Biochemist: The target is the large ribosomal subunit protein mL53 from Saccharomycetales, possibly one domain of it, and the binder is a nanobody. Both chains are numbered sequentially as shown.
Target: MITKYFTSAIVRMPPAGHAAKLARVFLAQIPPRQRTDIDVQFKLLNPTETAVPEIKVKFKDGTLLDVDPLTTSTREMVETFDRHSRKLQVEDALKE
Starting nanobody: EVQLVESGGGLVQAGGSLRLSCVASGIDVRYSGLAWYRQPPGNERDWVATIFDESIQYADSVKGRFTVSRDNAKNTLYLQMNSLEPEDTATYYCWDFMNDIWGQGTLVTVSS

Predicted starting complex, target first:
């Protein structure tokens, strides 16, 4: 997962299930060195909370993208964010 | 392998203080996502606090009384519990929510 162009992320993780597993994979793919550069707003949901699981990313160009953690596969999540990161990577290269 | 070992539980009178420790191995507490949960007798585990990077969140029931900290040199997570009430009686667990690993717990009993 290309995280260079993330500015912030919202992660609302349930304690168990597919959405919890997906949230773990998302967080694990952020390199430790970038954890200070990306504002990750993390919340662990209680089983009794009405809030839904959420993974949302804000990019350096102000774009907001999210995935549905209940239904999205790891591959789909990575492709969703990488598609926009590759767009920004091309734009960076053209500024040289 | 990831392991978490809680300690520091015991019997304390209401209004007292206690510090719990969670010693980690197989992970670095600086870069881990960790949480404190508690299980009152006969009840489900309830969330107490979460630490992720520089972000620390507390349950409303413990705000202002409990403090989470890390000692990176000892690879240890702490829970400082002040102004303890009988309702704080529970087995306290440390959880690495990134690896889904729980400690075995430490019992805290607060007497009136």
């Amino acid at each position: 997962m290309i995280t260079k162009y993330f500015t912030s992320a919202i992660v609302r993780m349930p304690p168990a299930g597919h959405a919890a597993k997906l949230a773990r994979v998302f967080l694990a793919q952020i390199p430790p060195r970038q954890r200070t550069d990306i504002d990750v707003q993390f919340k662990l949901l209680n089983p009794t909370e009405t809030a839904v699981p959420e993974i949302k990313v804000k990019f350096k160009d102000g774009t907001l993208l999210d995935v549905d953690p209940l239904t999205t596969s790891t591959r789909e999540m990575v492709e969703t964010f990488d598609r926009h990161s590759r767009k920004l990577q091309v734009e960076d290269a053209l500024k040289e | 392998e990831v392991q978490l070992v809680e300690s520091g539980g015991g019997l304390v009178q209401a209004g007292g203080s206690l510090r719990l420790s969670c010693v980690a191995s197989g992970i670095d507490v600086r870069y881990s996502g960790l949480a404190w949960y508690r299980q009152p007798p006969g009840n489900e585990r309830d969330w107490v606090a979460t630490i992720f990077d520089e972000s620390i969140q507390y349950a409303d029931s413990v705000k202002g009384r409990f403090t989470v900290s890390r000692d990176n040199a000892k690879n240890t997570l702490y829970l400082q519990m002040n102004s303890l009430e009988p309702e704080d009686t529970a087995t306290y667990y440390c959880w690495d929510f990134m690896n889904d690993i729980w400690g075995q717990g430490t019992l805290v009993t607060v007497s009136s």
The complexes are computer models, and each verdict on binding is a prediction scored from those models, not a measurement.

Biochemist: I need a binder predicted to be at least as good as the starting design. Does the Phe97Leu mutant, changed in CDR3, clear that bar?

Structural biologist: No, it is predicted to fall short, so the start remains the current lead. Phe97 sits against the target's Met13 and Phe42, two strand residues, and its backbone hydrogen-bonds to Arg24. Leu97 can't be placed reliably in the model, so the contacts don't explain the drop. One possibility is that the smaller, non-aromatic side chain fills this spot less well.

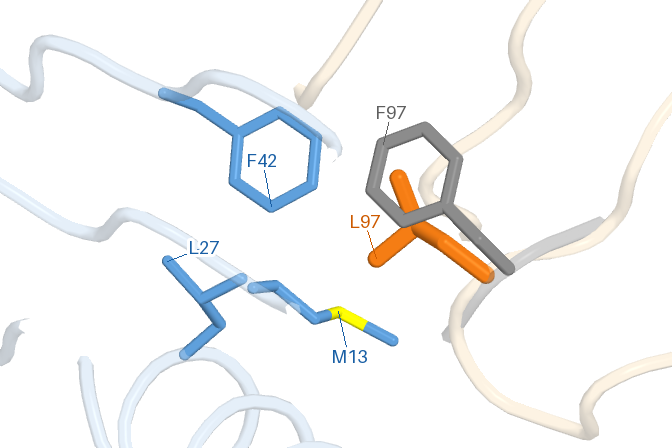
Phe97Leu, with the old side chain in gray, the new one in orange and the target's Met13, Leu27 and Phe42 in blue. Throughout, dashed lines are the polar contacts of just the one model drawn; a bond that most other predictions lack is treated as absent in the text.

Biochemist: Next, Asp53Trp + Glu54Lys + Phe97Leu, which pairs two CDR2 replacements with the CDR3 one. Does this mutant retain less predicted affinity than the current lead?

Structural biologist: No, it is predicted to hold more, and all three replacements carry forward. Asp53 forms a salt bridge with the target's Arg35. Trp53 gives that up but covers Leu27, Ile30, Arg35 and Val40, a largely greasy surface that plausibly suits a large aromatic side chain. Glu54 has no steady contact, while Lys54 reaches the acidic Asp39. Leu97 keeps the backbone hydrogen bond to Arg24 and still touches Phe42. The three arrive together, so none can claim the gain.

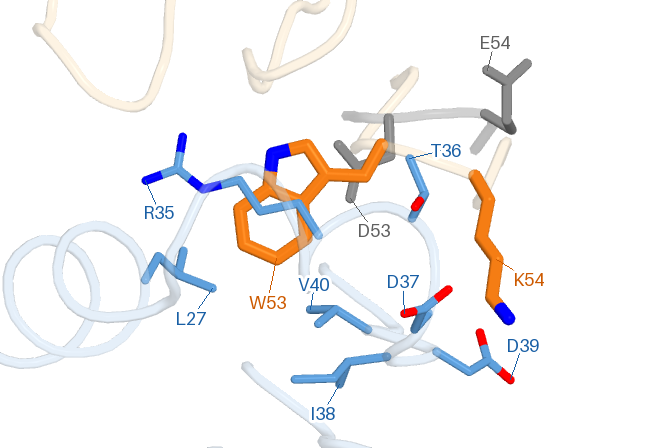
Asp53Trp and Glu54Lys, with the target's Leu27, Arg35, Thr36, Asp37, Ile38, Asp39 and Val40.

Biochemist: Then Met98Trp in CDR3. Is this mutant predicted to lose affinity for the target?

Structural biologist: Yes, some affinity is predicted to be lost, and Met98 stays. In the current lead it nestles against Leu27 and Ala28 on a target helix. The model gives no dependable position for Trp98, so any reason is tentative; the bulkier ring system may simply be harder to fit there.

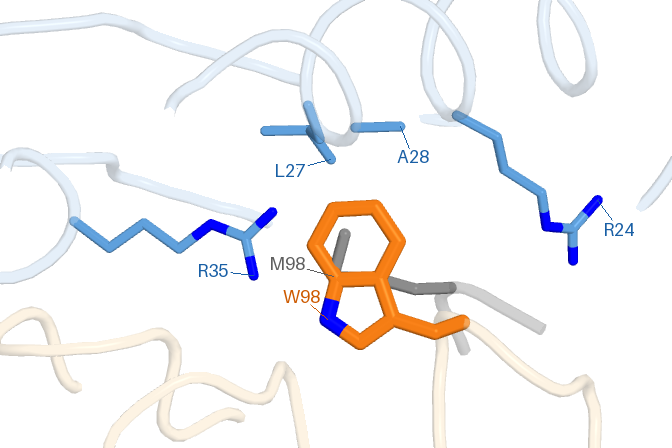
Met98Trp, with the target's Arg24, Leu27, Ala28 and Arg35.

Biochemist: Can Leu97Trp be regarded as beneficial for predicted engagement of the target?

Structural biologist: No, it is predicted to be detrimental, and Leu97 stays. Leu97 touches Phe42 and holds Arg24 through its backbone. Trp97 has no settled placement in the model, which leaves the cause open, though its size is a reasonable suspect.

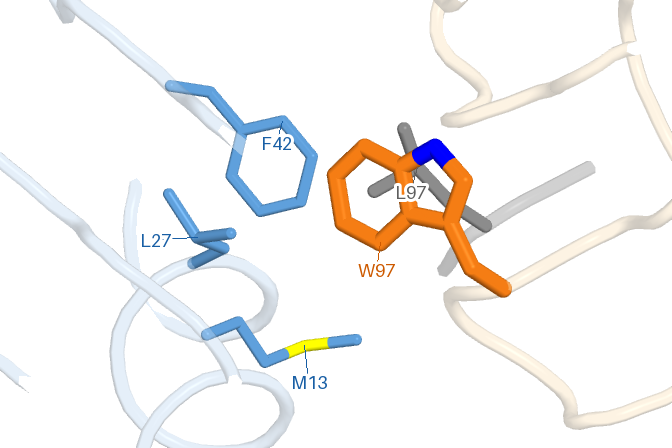
Leu97Trp, with the target's Met13, Leu27 and Phe42.

Biochemist: Back to CDR2, with Gln57Asp. Does it compromise predicted binding relative to the current lead?

Structural biologist: No, it's a predicted improvement, and Asp57 carries forward. The side chain of Gln57 hydrogen-bonds to the backbone of the target's Phe42. Asp57 swaps that for a salt bridge with Lys43, next along the same strand. Opposite charges meeting there probably help. Elsewhere, Trp95 regains contact with Pro15 and Leu97 with Met13, while Lys54 lets go of Asp39.

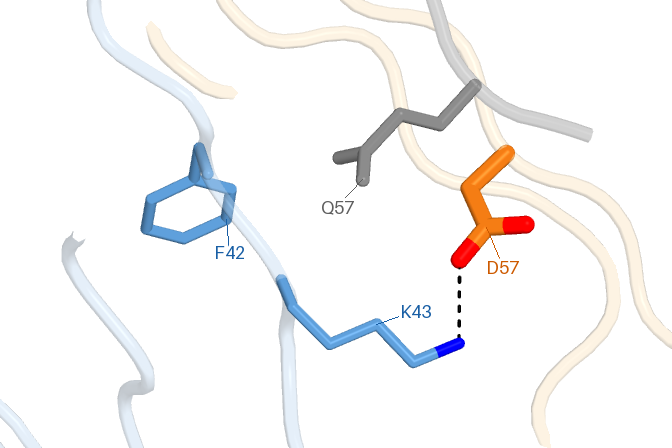
Gln57Asp, with the target's Phe42 and Lys43.

Biochemist: I need a mutant predicted to be at least as good as the current lead. Does Leu97Phe, which restores the original residue, clear that bar?

Structural biologist: No, it is predicted to fall short, so Leu97 stays. The contacts don't say why: Phe97 keeps Met13, Phe42 and the backbone hydrogen bond to Arg24, and even adds Leu44. What they do show is that context matters. Leucine is predicted to be worse than phenylalanine in the starting design, yet better here, where Trp53, Lys54 and Asp57 are present.

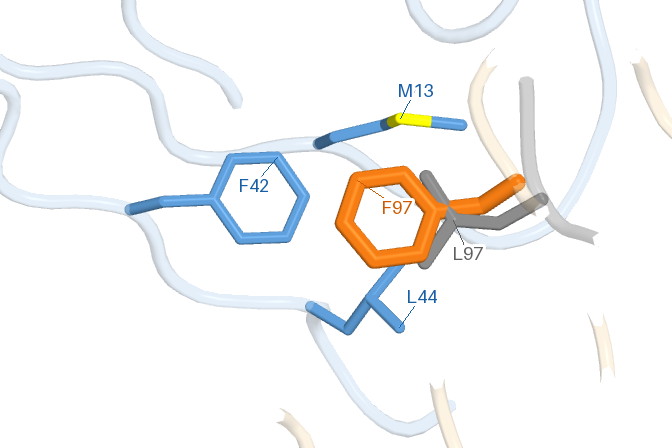
Leu97Phe, with the target's Met13, Phe42 and Leu44.

Biochemist: Now a replacement in each loop: Tyr31Gln + Trp53Gln + Met98Asp. Does this mutant retain less predicted affinity than the current lead?

Structural biologist: Yes, far less by prediction, and none is kept. Tyr31, in CDR1, touches Pro32 and hydrogen-bonds through its backbone to Arg35. Trp53 covers Ile30, Arg35 and Val40, and Met98 lies against Arg24, Leu27 and Ala28. None of the new side chains is placed with confidence. Polar or charged groups probably suit these mostly greasy surroundings poorly, but the three can't be separated.

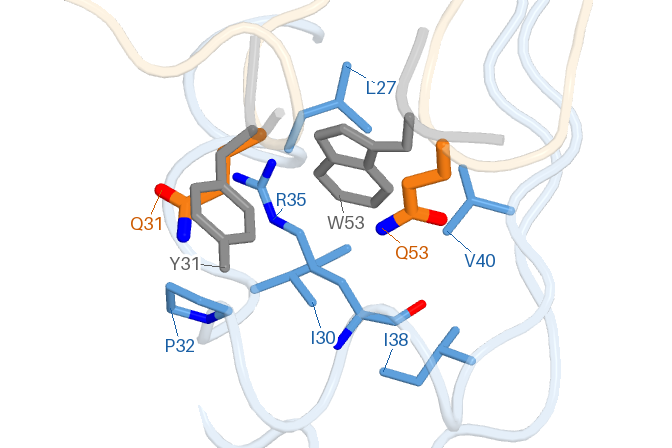
Trp53Gln and Tyr31Gln, with the target's Leu27, Ile30, Pro32, Arg35, Ile38 and Val40.

Biochemist: Phe52His, also in CDR2. Is it predicted to lose affinity for the target?

Structural biologist: Yes, a great deal is predicted to be lost, and Phe52 stays. It packs between Leu27 and Phe42, both hydrophobic. His52 has no trustworthy position in the model, but a more polar ring is likely a poor match for those neighbors.

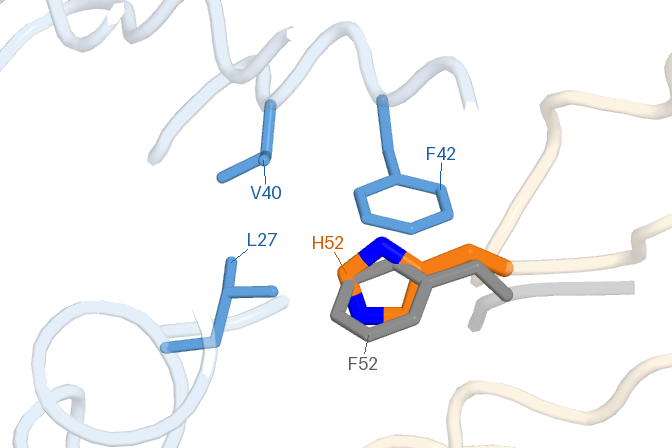
Phe52His, with the target's Leu27, Val40 and Phe42.

Biochemist: The same position again, with Phe52Leu. Can it be regarded as beneficial for predicted engagement?

Structural biologist: Yes, it is predicted to be strongly beneficial, and Leu52 carries forward. It touches the same two residues as Phe52, Leu27 and Phe42, so its own contacts don't account for the gain. The changes are around it: Trp53 now also reaches Leu27 and Ile38, and Tyr31 reaches Thr36, while Met98 loses Ala28. Perhaps the smaller hydrophobic side chain lets its neighbors settle more closely.

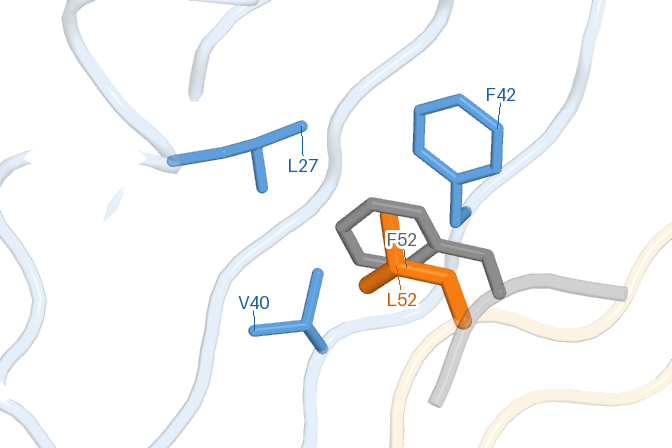
Phe52Leu, with the target's Leu27, Val40 and Phe42.

Biochemist: In CDR1, does Arg30Lys compromise predicted binding relative to the current lead?

Structural biologist: No, it roughly matches it by prediction, and Arg30 is retained. Either side chain rests against Thr36, in a target loop. Both are long and positively charged, which probably explains why the exchange matters so little.

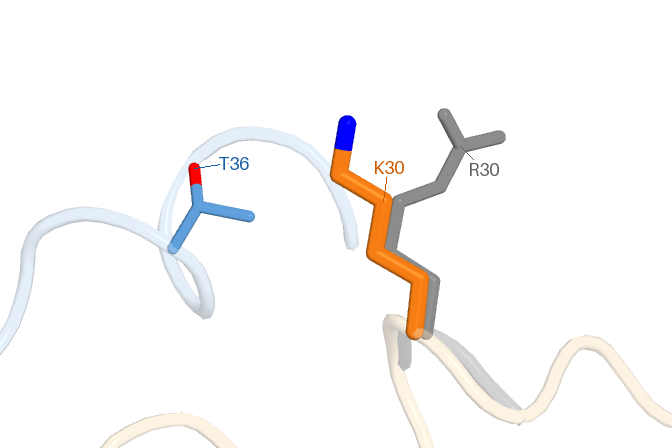
Arg30Lys, with the target's Thr36.

Biochemist: Next, Thr50Met + Ser55Thr in CDR2, plus Trp95Phe in CDR3. Does this mutant clear the bar of matching the current lead's predicted binding?

Structural biologist: No, it is predicted to fall short, and all three are dropped. Thr50 touches Phe42 and Leu44, but Met50 keeps only Phe42. The side-chain hydrogen bond from residue 55 moves from the backbone of Phe42 to that of Val40. Trp95 lies against Pro15 and Leu44, whereas Phe95 has little more than a faint contact with Arg24. That lost aromatic coverage may hurt, but the blame can't be divided.

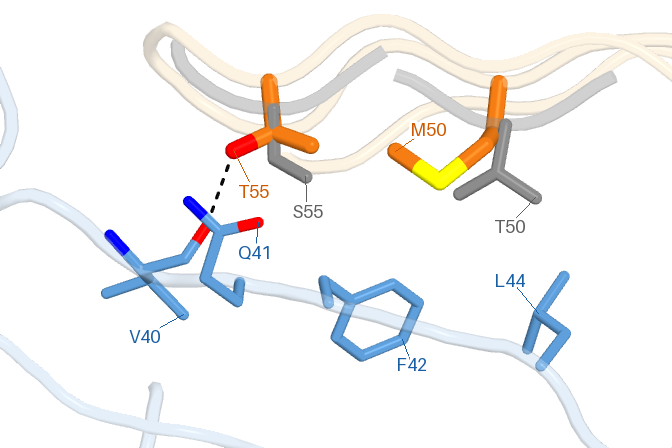
Ser55Thr and Thr50Met, with the target's Val40, Gln41, Phe42 and Leu44.

Biochemist: Arg30Val + Tyr31Phe + Thr50Phe, then. Does it retain less predicted affinity than the current lead?

Structural biologist: Yes, it is predicted to retain less, and none carries forward. Val30 loses Arg30's contact with Thr36. Phe31 keeps Pro32, Thr36 and the backbone hydrogen bond to Arg35, but no longer packs against Arg35. Phe50 actually adds Lys43 to Phe42 and Leu44. Meanwhile Ser55 loses its hydrogen bond to the backbone of Phe42, and Trp95 loses Pro15. More contact at position 50 evidently doesn't offset the rest.

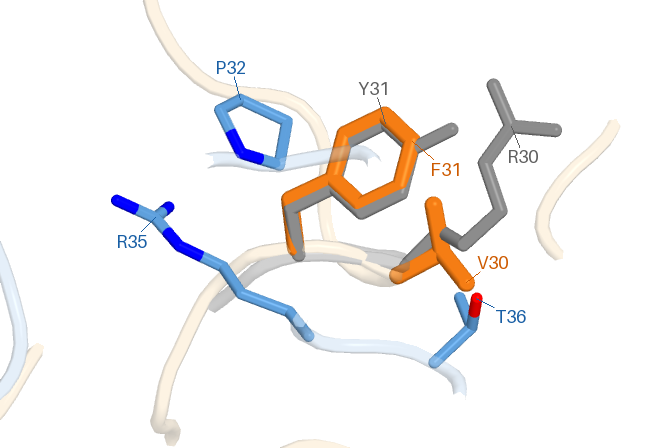
Tyr31Phe and Arg30Val, with the target's Pro32, Arg35 and Thr36.

Biochemist: Tyr31Phe returns, now with Trp53Asp and Leu97Phe. Is this mutant predicted to lose affinity?

Structural biologist: Yes, a large loss is predicted, and the current lead stands. Phe31 keeps Pro32 and the backbone hydrogen bond to Arg35, but loses its other packing. Phe97 has the same contacts as Leu97. The most visible change is at position 53, where Trp53 spans Leu27, Ile30, Arg35, Ile38 and Val40, and Asp53 meets only Arg35, though with a salt bridge. That suggests a cause, but this mutant alone can't prove it.

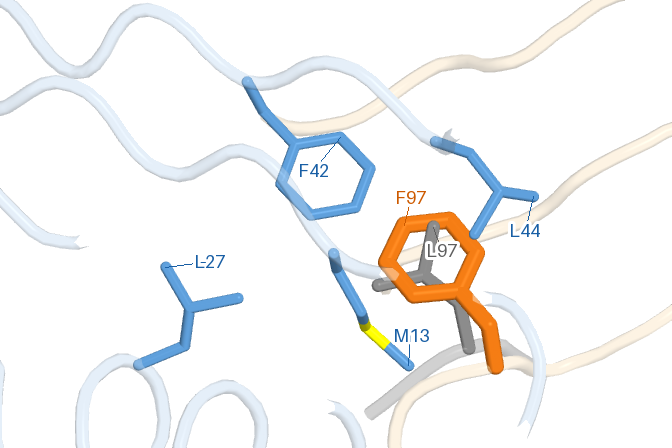
Leu97Phe, with the target's Met13, Leu27, Phe42 and Leu44.

Biochemist: Tyr31Asn + Leu52Arg + Leu97Pro. Can this combination be regarded as beneficial for predicted engagement?

Structural biologist: No, it is predicted to be highly detrimental, and nothing is kept. None of the three new side chains has a reliable position. Leu52 sits between Leu27 and Phe42, where a charged arginine is likely unwelcome, but the individual contributions remain unknown.

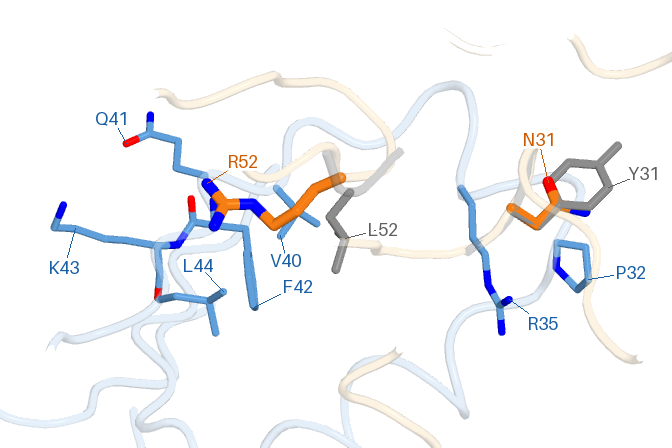
Tyr31Asn and Leu52Arg laid onto the earlier design's pose, with the target's Pro32, Arg35, Val40, Gln41, Phe42, Lys43 and Leu44.

Biochemist: Trp53Asp by itself would isolate that position. Does it compromise predicted binding relative to the current lead?

Structural biologist: Yes, severely by prediction, so Trp53 stays. Asp53 recovers the salt bridge with Arg35 but gives up the broad hydrophobic coverage, and the modelled pose shifts. Tyr31 loses Thr36, Leu52 loses Leu27, and Asp100 loses its salt bridge with Arg24. One ion pair probably can't replace so much buried greasy surface.

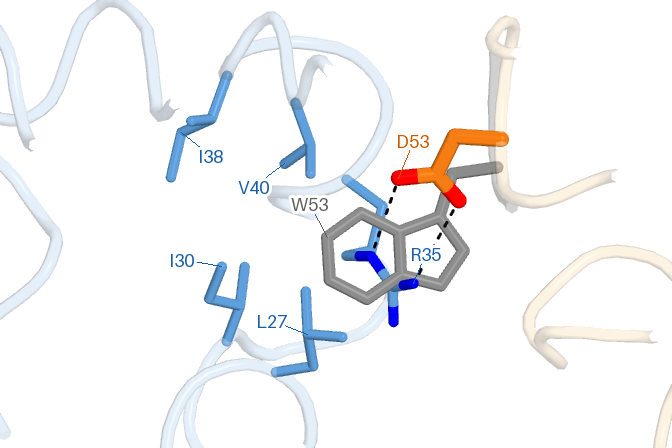
Trp53Asp, with the target's Leu27, Ile30, Arg35, Ile38 and Val40.

Biochemist: Finally, Asp100Asn in CDR3. Does this mutant clear the bar of matching the current lead's predicted binding?

Structural biologist: Yes, it is predicted to be about equal, though not better, so Asp100 is retained. Asp100 packs against Arg24 and forms a salt bridge with it. Asn100 has no charge to offer but keeps the packing, which may be enough here.

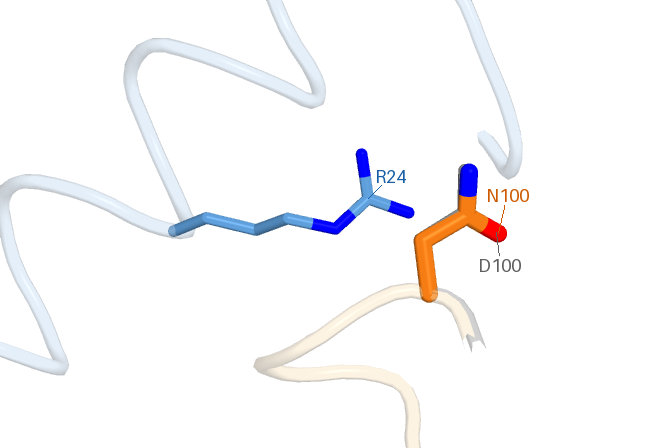
Asp100Asn, with the target's Arg24.

Biochemist: Which design ends up as the overall best?

Structural biologist: The one carrying Phe52Leu, Asp53Trp, Glu54Lys, Gln57Asp and Phe97Leu, predicted to bind far better than the start.
Final nanobody: EVQLVESGGGLVQAGGSLRLSCVASGIDVRYSGLAWYRQPPGNERDWVATILWKSIDYADSVKGRFTVSRDNAKNTLYLQMNSLEPEDTATYYCWDLMNDIWGQGTLVTVSS

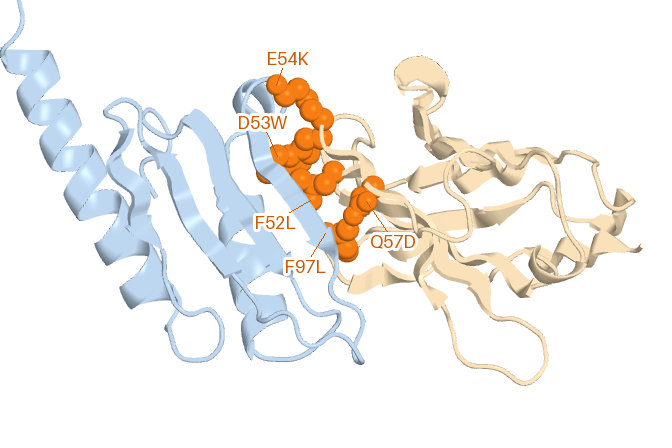
The whole final complex, with the target in pale blue, the binder in pale orange and the side chains that differ from the start as orange spheres.

Biochemist: So what does this target want from a binder?

Structural biologist: The predictions favor a hydrophobic CDR2 center. Position 53 wants a broad aromatic such as tryptophan over Leu27, Ile30, Ile38 and Val40; aspartate there is costly even with its salt bridge to Arg35. Position 52 wants a compact hydrophobic side chain, with leucine ahead of phenylalanine and histidine far behind. At 57, an acid facing Lys43 is favored over glutamine.

In CDR3, position 97 depends on context: leucine is favored once the CDR2 changes are in place, and tryptophan is not. Methionine at 98 is favored over tryptophan. Charge at 100 seems dispensable if the packing on Arg24 survives, and at 30 lysine serves as well as arginine.

Some lessons stay tentative, because the edits came bundled. Tyr31, Thr50, Ser55 and Trp95 are best left alone, since every combination that altered them is predicted to be worse. Lys54, which ends up near Thr36 and Asp37, was never tested separately. Above all, avoid trading hydrophobic coverage around Leu27 and Phe42 for polar or charged groups.